The target is a SET domain-containing protein-lysine N-methyltransferase from Myxococcia, possibly a single domain of it, with the sequence: MPLVPGLRVFRSPMHGYGVKALRDFAEGEVLGDVEGVAWHDGEWWDDTYTLRITDVLSFDMVCQTRWINHSCEANAEIDLGVDENGEPWARVYAWRDIKAGEEITFDYEFSAEHAQKCFCGAAKCRGIIVREEELHLVTQKL

The starting binder is an antibody Fv: VH: QVQLQQSGAELVRPGTSVKVSCKASGYDEQDFHQEWIKQRPGQGLEWIGVIDPSGGNTNYNEKFRVKATLTADKSSSTAYMQLSSLTSDDSAVYFCARVMGKYWGQGTLVTVSA VL: DIVMTQAAPSVPVTPGESVSISCRSSKSQDPIEGYGKSFWFLQRPGQSPQVLIYRKDNDQSGVPDRFSGSGSGTAFTLRISRVEAEDVGVYYCMQRFLGQSTFGSGTRLEIK

Predicted starting complex, target first:
Amino acid sequence: MPLVPGLRVFRSPMHGYGVKALRDFAEGEVLGDVEGVAWHDGEWWDDTYTLRITDVLSFDMVCQTRWINHSCEANAEIDLGVDENGEPWARVYAWRDIKAGEEITFDYEFSAEHAQKCFCGAAKCRGIIVREEELHLVTQKL
Amino acid sequence: QVQLQQSGAELVRPGTSVKVSCKASGYDEQDFHQEWIKQRPGQGLEWIGVIDPSGGNTNYNEKFRVKATLTADKSSSTAYMQLSSLTSDDSAVYFCARVMGKYWGQGTLVTVSA
Amino acid sequence: DIVMTQAAPSVPVTPGESVSISCRSSKSQDPIEGYGKSFWFLQRPGQSPQVLIYRKDNDQSGVPDRFSGSGSGTAFTLRISRVEAEDVGVYYCMQRFLGQSTFGSGTRLEIK
Repeated sequence: MPLVPGLRVFRSPMHGYGVKALRDFAEGEVLGDVEGVAWHDGEWWDDTYTLRITDVLSFDMVCQTRWINHSCEANAEIDLGVDENGEPWARVYAWRDIKAGEEITFDYEFSAEHAQKCFCGAAKCRGIIVREEELHLVTQKL
Repeated sequence: QVQLQQSGAELVRPGTSVKVSCKASGYDEQDFHQEWIKQRPGQGLEWIGVIDPSGGNTNYNEKFRVKATLTADKSSSTAYMQLSSLTSDDSAVYFCARVMGKYWGQGTLVTVSA
Repeated sequence: DIVMTQAAPSVPVTPGESVSISCRSSKSQDPIEGYGKSFWFLQRPGQSPQVLIYRKDNDQSGVPDRFSGSGSGTAFTLRISRVEAEDVGVYYCMQRFLGQSTFGSGTRLEIK
């Protein structure tokens, strides 16, 4: 598994495994590029750690970032895109200052169709892992 | 803490080129994307593009792909934008920015005059 | 390409009033993971733009609580409660999509 400097997978005291910072990161600082494999619609793949890039293109993470846990009050963010050749990319950056030893989290922003129960423990937890603008669209029991 | 300092105003002739710089301070050995935005007098904001100083990778608004060339020198924490084949439509203030517009430079006025 | 439209080019306001500034994106109404992130900026006269709303996150240092953003799909609103003289300027919405940013046309807030 490719390694992103300054990040370490660890046993999270909150849930399963997580990723922690090995150094301080300033707000806006790039934590690293997400390493992964592009997938197009019509290809079968285990999508557990997949980032949706476009309607027809997804990105399956294969580095430490695949272990980053969700928080409704995340300290990191993922920027997503395609380059001039149509190749997908993803990049994790600090959304606020992150101190060494802190667990890195981002808001997964799942669609309402893919929403899951949230146990992040944040004070402003939505209770559901879903993009906030679609919270009212979650109709399935979780 | 982040400070972006841009080069001074430029008065240039049509058909020439100009290079604007943006120097970042307040960071130690950190990787930040550098964005560029155009604003003509009395007009709105237009995003030009972004450069990743670490590898020189760029992403351009298609409108500016031929007009603008973004480069960076990571060792001096300075990004550059070169505008080519200047016309009066290129007269504008040009801003650099970071973190999706959370931090902005002071702007560089480029005036293209015969 | 995405077009961001702010239908009102100017909004006059009396200090102490609340106002709303609207923005519409030409992007599809069905957002998908990896699509669209929305922001609001203020450009005061003679200054660089400054961010006010950063993806609905209210942890923006130095931004008063009287600024709030809302919206879904292609329609977004910035609400300013109890407008003050320092709020004069041009307000821009912006959407980030696939690594590119697109600004709205701008709405000037004027006292009186």

Binder residues are marked HC (heavy chain) or LC (light chain) and numbered sequentially along each chain; target residues carry no prefix. All structures and binding effects described here are predicted, not measured.

The site is largely strand and loop, and rich in acidic residues. In the starting model, LC Lys37 and LC Arg55 pair with Glu77 and Glu109, LC Arg96 with Asp79, and HC Lys102 with Glu27. The heavy chain also meets Val30 and the basic Arg91, while the light chain rests against Ile53 and Trp95.

Step 1 changes LC Asp57, which forms a salt bridge with Arg96, to Glu. Predicted binding is essentially unchanged, and the starting design remains the running best. The longer side chain loses the bridge and lies near the like-charged Glu132, suggesting that the bridge contributes little.

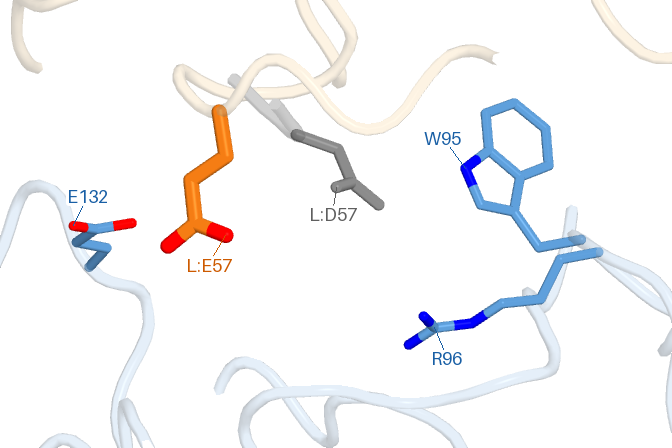
LC Asp57 to Glu, with the old side chain in gray, the new one in orange, and target residues Trp95, Arg96 and Glu132 in blue. In every panel, a dashed line is a polar contact in that particular model; the description keeps to bonds found in a majority of the models.

Step 2 combines LC Glu33 to Leu, LC Tyr35 to Arg and LC Leu98 to Gln. The glutamate touches Phe110, the tyrosine has no steady contact, and the leucine lies against Ile53, Thr54 and Gly81. Predicted affinity is lower. The variant cannot be placed reliably on the target, and no single substitution can be blamed.

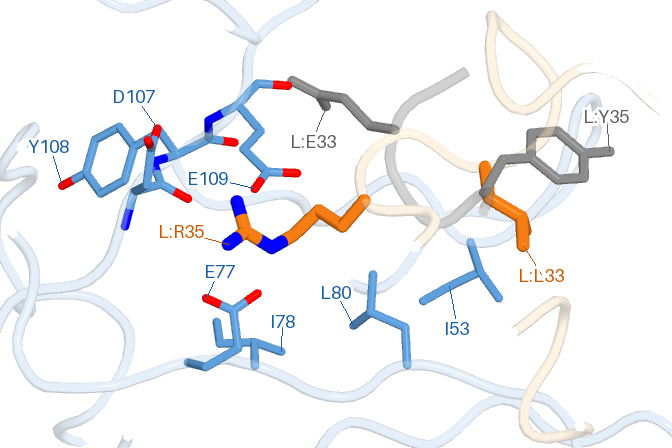
LC Tyr35 to Arg and LC Glu33 to Leu, superimposed on the earlier pose near Ile53, Leu80 and Glu109.

Step 3 makes HC Phe32 to Leu, LC Tyr35 to Arg and LC Tyr54 to Leu. HC Phe32 contacts Gly28 and Glu29, LC Tyr35 has no steady partner, and the framework residue LC Tyr54 meets Trp95. The variant is predicted to bind much more weakly. Its binding geometry is uncertain, so the loss of aromatic packing is only a possible cause.

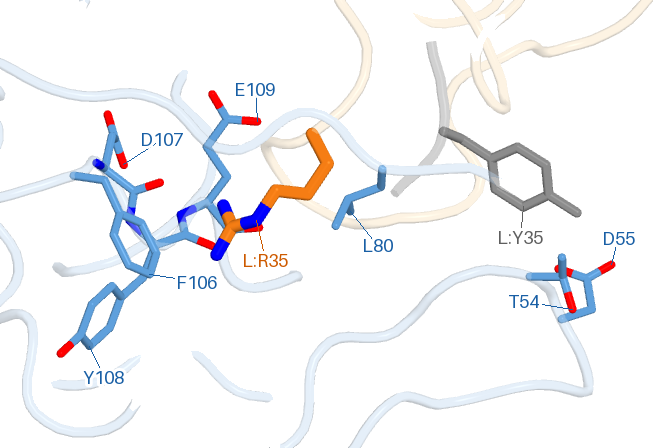
LC Tyr35 to Arg, superimposed on the earlier pose near Leu80, Phe106 and Glu109.

Step 4 enlarges the ring against Trp95, changing LC Tyr54 to Trp. Predicted binding is reduced. No dependable model of the complex emerges, though the indole may be too bulky for this position.

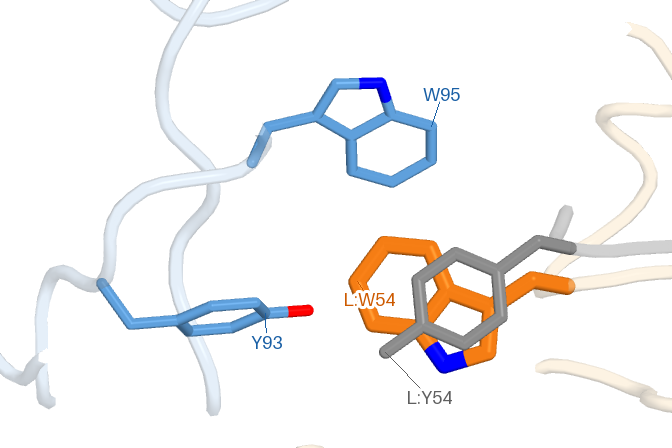
LC Tyr54 to Trp, with Tyr93 and Trp95.

In step 5, LC Pro31, whose backbone hydrogen-bonds to Arg131, becomes Ile. The predicted effect is about neutral. The isoleucine makes no lasting contact, and a salt bridge from HC Arg65 to Glu84 also disappears, so neither lost interaction seems essential here.

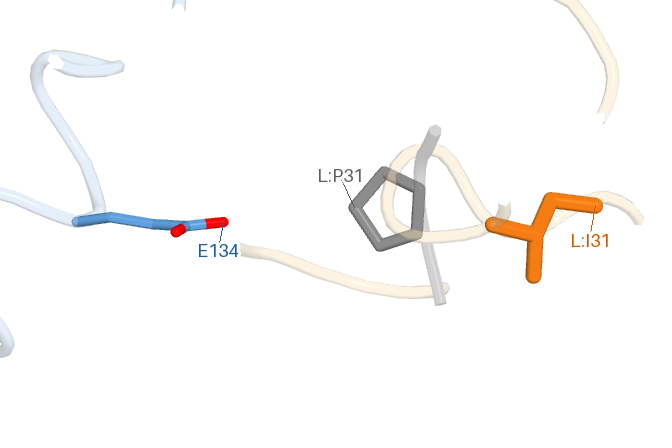
LC Pro31 to Ile, with Glu134.

Step 6 changes LC Gly36, a CDR-L1 residue without a steady target contact, to Thr. Predicted affinity is higher, and this variant becomes the running best. The threonine only grazes Glu109 and Arg131, but its neighbors gain hydrogen bonds: the LC Tyr35 backbone to the Arg52 backbone, and LC Lys37 to the Ile78 backbone. Salt bridges to Arg91 and Glu84 and the contact with Phe110 are lost. Replacing a flexible glycine may hold the loop in a shape that suits the target's strands.

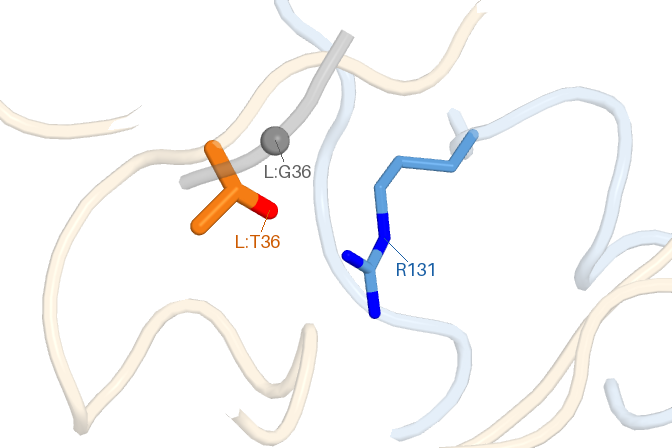
LC Gly36 to Thr, with Arg131.

Step 7 combines HC Phe32 to Tyr, HC Lys102 to Asn and LC Asp30 to Phe. The phenylalanine lies on Gly28 and Glu29, the lysine pairs with Glu27 and also contacts Trp95, and the aspartate has no steady partner. The predicted effect is strongly negative. No reliable pose is found; losing the lysine's charge and reach is a plausible cause, but is not tested alone.

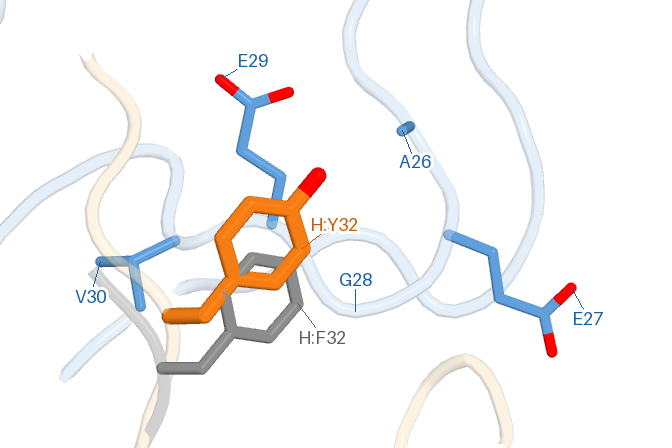
HC Phe32 to Tyr, with the target segment from Ala26 to Val30.

Step 8 changes HC Met100 to Ser in CDR-H3, where the methionine packs against Asp79 and Tyr93. The variant is predicted to bind more weakly. Serine hydrogen-bonds to Tyr93 and touches Trp95, while HC Lys102 loses its packing against Glu27. A small polar group apparently cannot replace the methionine's nonpolar surface.

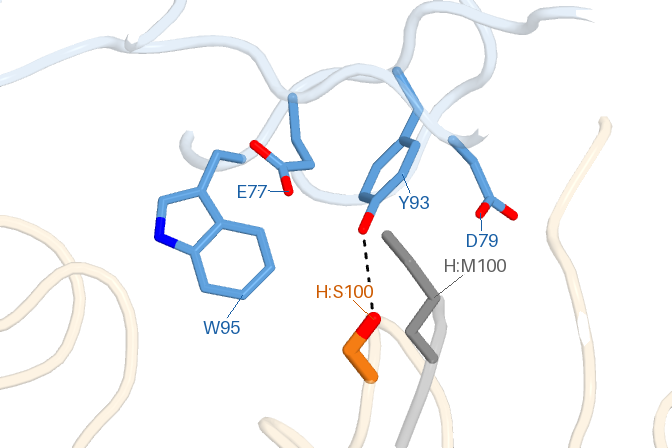
HC Met100 to Ser, with Glu77, Asp79, Tyr93 and Trp95.

Step 9 changes LC Phe39, which has no steady target contact, to Ser. Predicted affinity is lower. Serine makes no steady contact either, but the binder shifts, and HC Val99 and HC Lys102 lose their hold on Trp95. The ring may support the interface indirectly by positioning nearby loops.

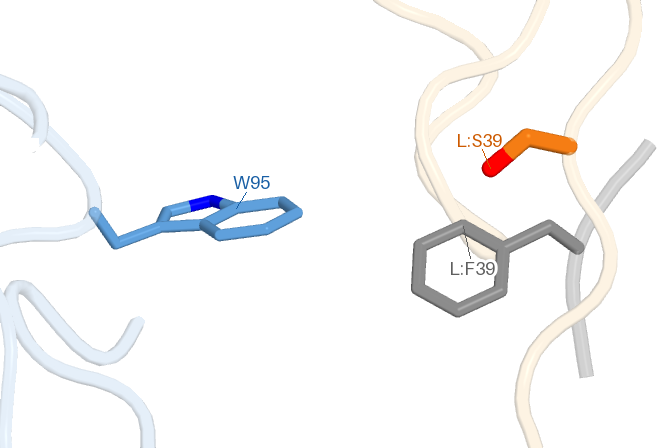
LC Phe39 to Ser, with Trp95.

In step 10, LC Phe97 of CDR-L3, in light contact with Ile53 and Thr54, becomes Glu. Predicted binding is reduced. The glutamate finds no partner, the pose moves, and the light chain loses hydrogen bonds to Arg52 and Arg131 and packing against Val82. This ring may also be structural, and another negative charge may be unwelcome on this acidic face.

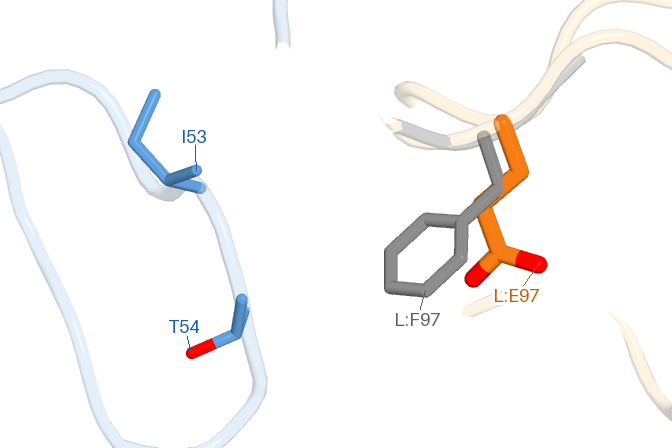
LC Phe97 to Glu, with Ile53 and Thr54.

Step 11 makes HC Phe32 to Tyr, HC Val99 to Ile and LC Ile32 to Phe. Beforehand, HC Phe32 touches Gly28 and Glu29, HC Val99 touches Gly28 and Trp95, and LC Ile32 brushes Arg52, Thr54 and Asp55. The predicted effect is negative. Both new heavy-chain residues reach Tyr93, and LC Phe32 remains peripheral. HC Tyr32 also meets Val30, while HC Asp31 loses its packing and backbone hydrogen bond there. With several contacts gained elsewhere, the model offers no clear explanation.

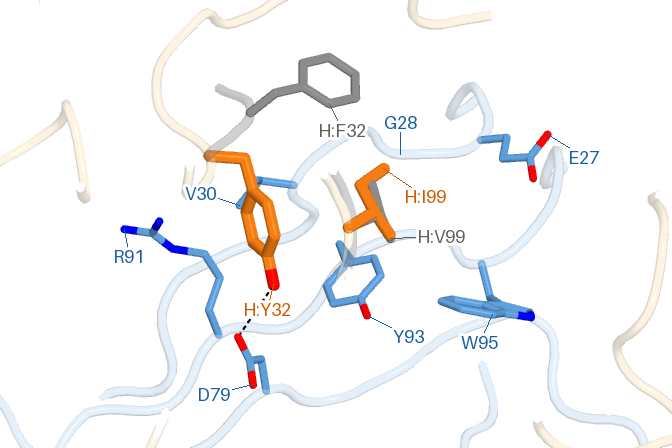
HC Phe32 to Tyr and HC Val99 to Ile, with Gly28, Val30, Arg91, Tyr93 and Trp95.

Step 12 combines HC Asp31 to Tyr, HC Met100 to Tyr and LC Tyr35 to Met. HC Asp31 and LC Tyr35 form backbone hydrogen bonds with Val30 and Arg52, respectively, and HC Met100 rests on Asp79 and Tyr93. Predicted affinity is much lower. All three new side chains touch the target, and HC Tyr100 hydrogen-bonds to Asp79, but both backbone bonds vanish. The binder shifts and CDR-H3 loses contacts with Trp95, perhaps because of the added heavy-chain bulk.

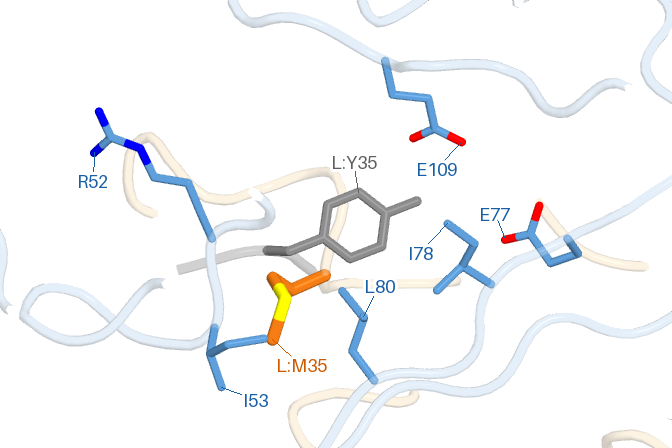
LC Tyr35 to Met, with Arg52, Ile78, Leu80 and Glu109.

Step 13 changes HC Val99 to Ala, trimming a side chain that sits against Gly28 and Trp95. The variant is predicted to bind more weakly. Alanine only skims Gly28 and no longer reaches Trp95, so lost nonpolar packing is the likely cost.

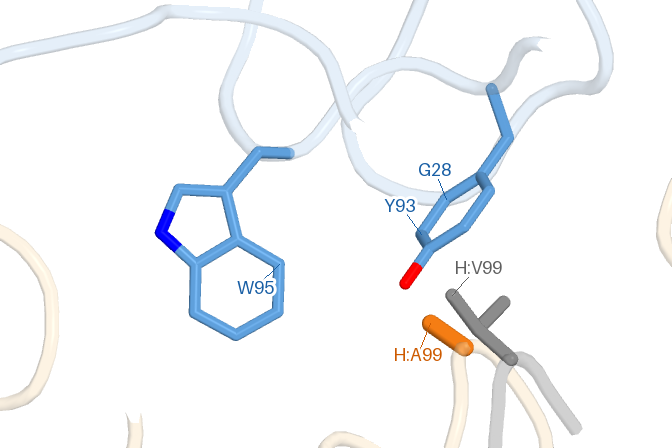
HC Val99 to Ala, with Gly28, Tyr93 and Trp95.

Step 14 changes LC Lys56, which has no steady contact in the running best, to Arg. Predicted binding is about the same, and the substitution is not kept. Arginine pairs with Asp107 and hydrogen-bonds to the Cys72 backbone. Its closeness to Arg126 and the loss of packing between HC Tyr103 and Glu27 may offset these gains.

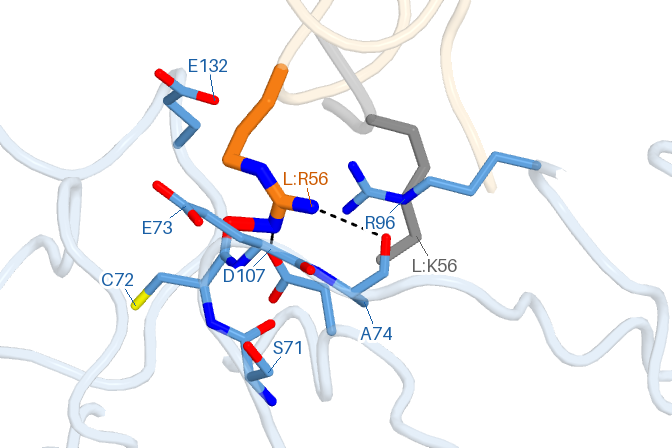
LC Lys56 to Arg, with Cys72, Arg96, Asp107 and Glu132.

In step 15, HC Phe32 of CDR-H1, still against Gly28 and Glu29, becomes Asp. The variant is predicted to bind more tightly and becomes the running best. Aspartate forms a salt bridge with Arg91, hydrogen-bonds to Tyr93 and packs against Val30 and Tyr93. HC Gln30 takes over from HC Asp31 at Val30, and HC His33 gains contact with Trp89. The carboxylate probably suits this basic spot on an acidic surface. Leu and Tyr lack that charge, although both are tested only alongside other substitutions.

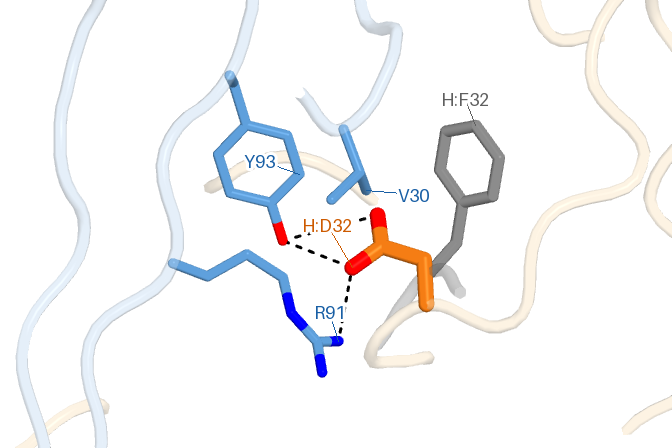
HC Phe32 to Asp, with the earlier binder superimposed on the variant's pose near Val30, Arg91 and Tyr93.

Step 16 makes LC Tyr35 to Pro, LC Asn58 to Lys and LC Gly99 to Ser. The tyrosine touches Leu80 and hydrogen-bonds to Glu109 and, through its backbone, to Arg52. The asparagine has no steady contact, and the glycine shares a backbone hydrogen bond with Leu80. Predicted binding is improved, and all three are kept. LC Pro35 nestles against Ile78 and Phe106, LC Ser99 hydrogen-bonds to the Val82 backbone and touches Trp89, and LC Lys58 remains unengaged. Elsewhere, HC His33 and HC Asn57 gain hydrogen bonds to Arg91 and Asp83, respectively. Stiffer loops and new packing may explain the gain, but it belongs to the set as a whole.

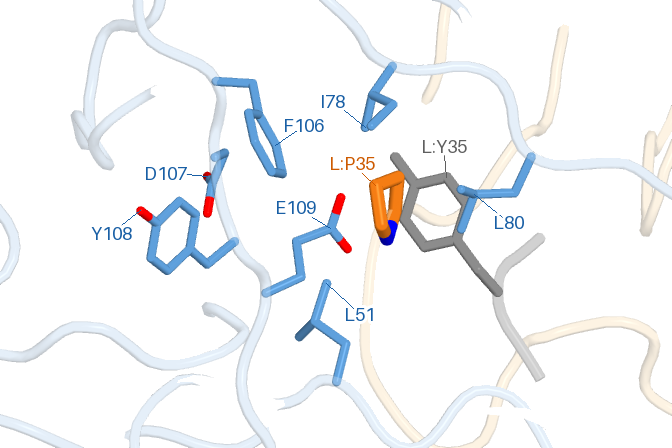
LC Tyr35 to Pro, with the earlier binder superimposed on the variant's pose near Ile78, Leu80, Phe106 and Glu109.

The design from step 16 is the best overall, and its predicted affinity is much higher than that of the start. It carries HC Phe32 to Asp, LC Tyr35 to Pro, LC Gly36 to Thr, LC Asn58 to Lys and LC Gly99 to Ser, and its interface is modelled with confidence.

Final sequence: VH: QVQLQQSGAELVRPGTSVKVSCKASGYDEQDDHQEWIKQRPGQGLEWIGVIDPSGGNTNYNEKFRVKATLTADKSSSTAYMQLSSLTSDDSAVYFCARVMGKYWGQGTLVTVSA VL: DIVMTQAAPSVPVTPGESVSISCRSSKSQDPIEGPTKSFWFLQRPGQSPQVLIYRKDKDQSGVPDRFSGSGSGTAFTLRISRVEAEDVGVYYCMQRFLSQSTFGSGTRLEIK

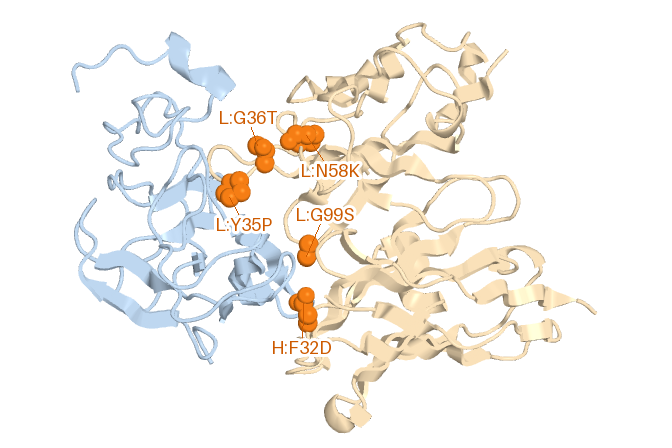
The final complex, with the target in pale blue, the binder in pale orange and the substituted side chains as orange spheres.

Against this target, the predictions favor charges matched locally. Basic side chains at HC 102, LC 37, LC 55 and LC 96 face the acids Glu27, Glu77, Asp79 and Glu109, while a short acidic side chain at HC 32 engages Arg91 and Tyr93. Peripheral salt bridges from LC 56 and LC 57 appear to matter little. Around Tyr93 and Trp95, the predictions favor medium-sized nonpolar residues, Val at HC 99 and Met at HC 100, with Tyr rather than Trp at LC 54.

In CDR-L1 they favor Thr over Gly at LC 36, in a loop that ends up making backbone hydrogen bonds with Arg52, Ile53 and Glu109. Pro at LC 35 and Ser at LC 99 are supported only as part of a combined change. The predictions argue against shrinking the nonpolar CDR-H3 residues, enlarging several interface residues at once, or putting polar residues in place of LC Phe39 and LC Phe97, which seem to hold the pose despite having little direct contact with the target.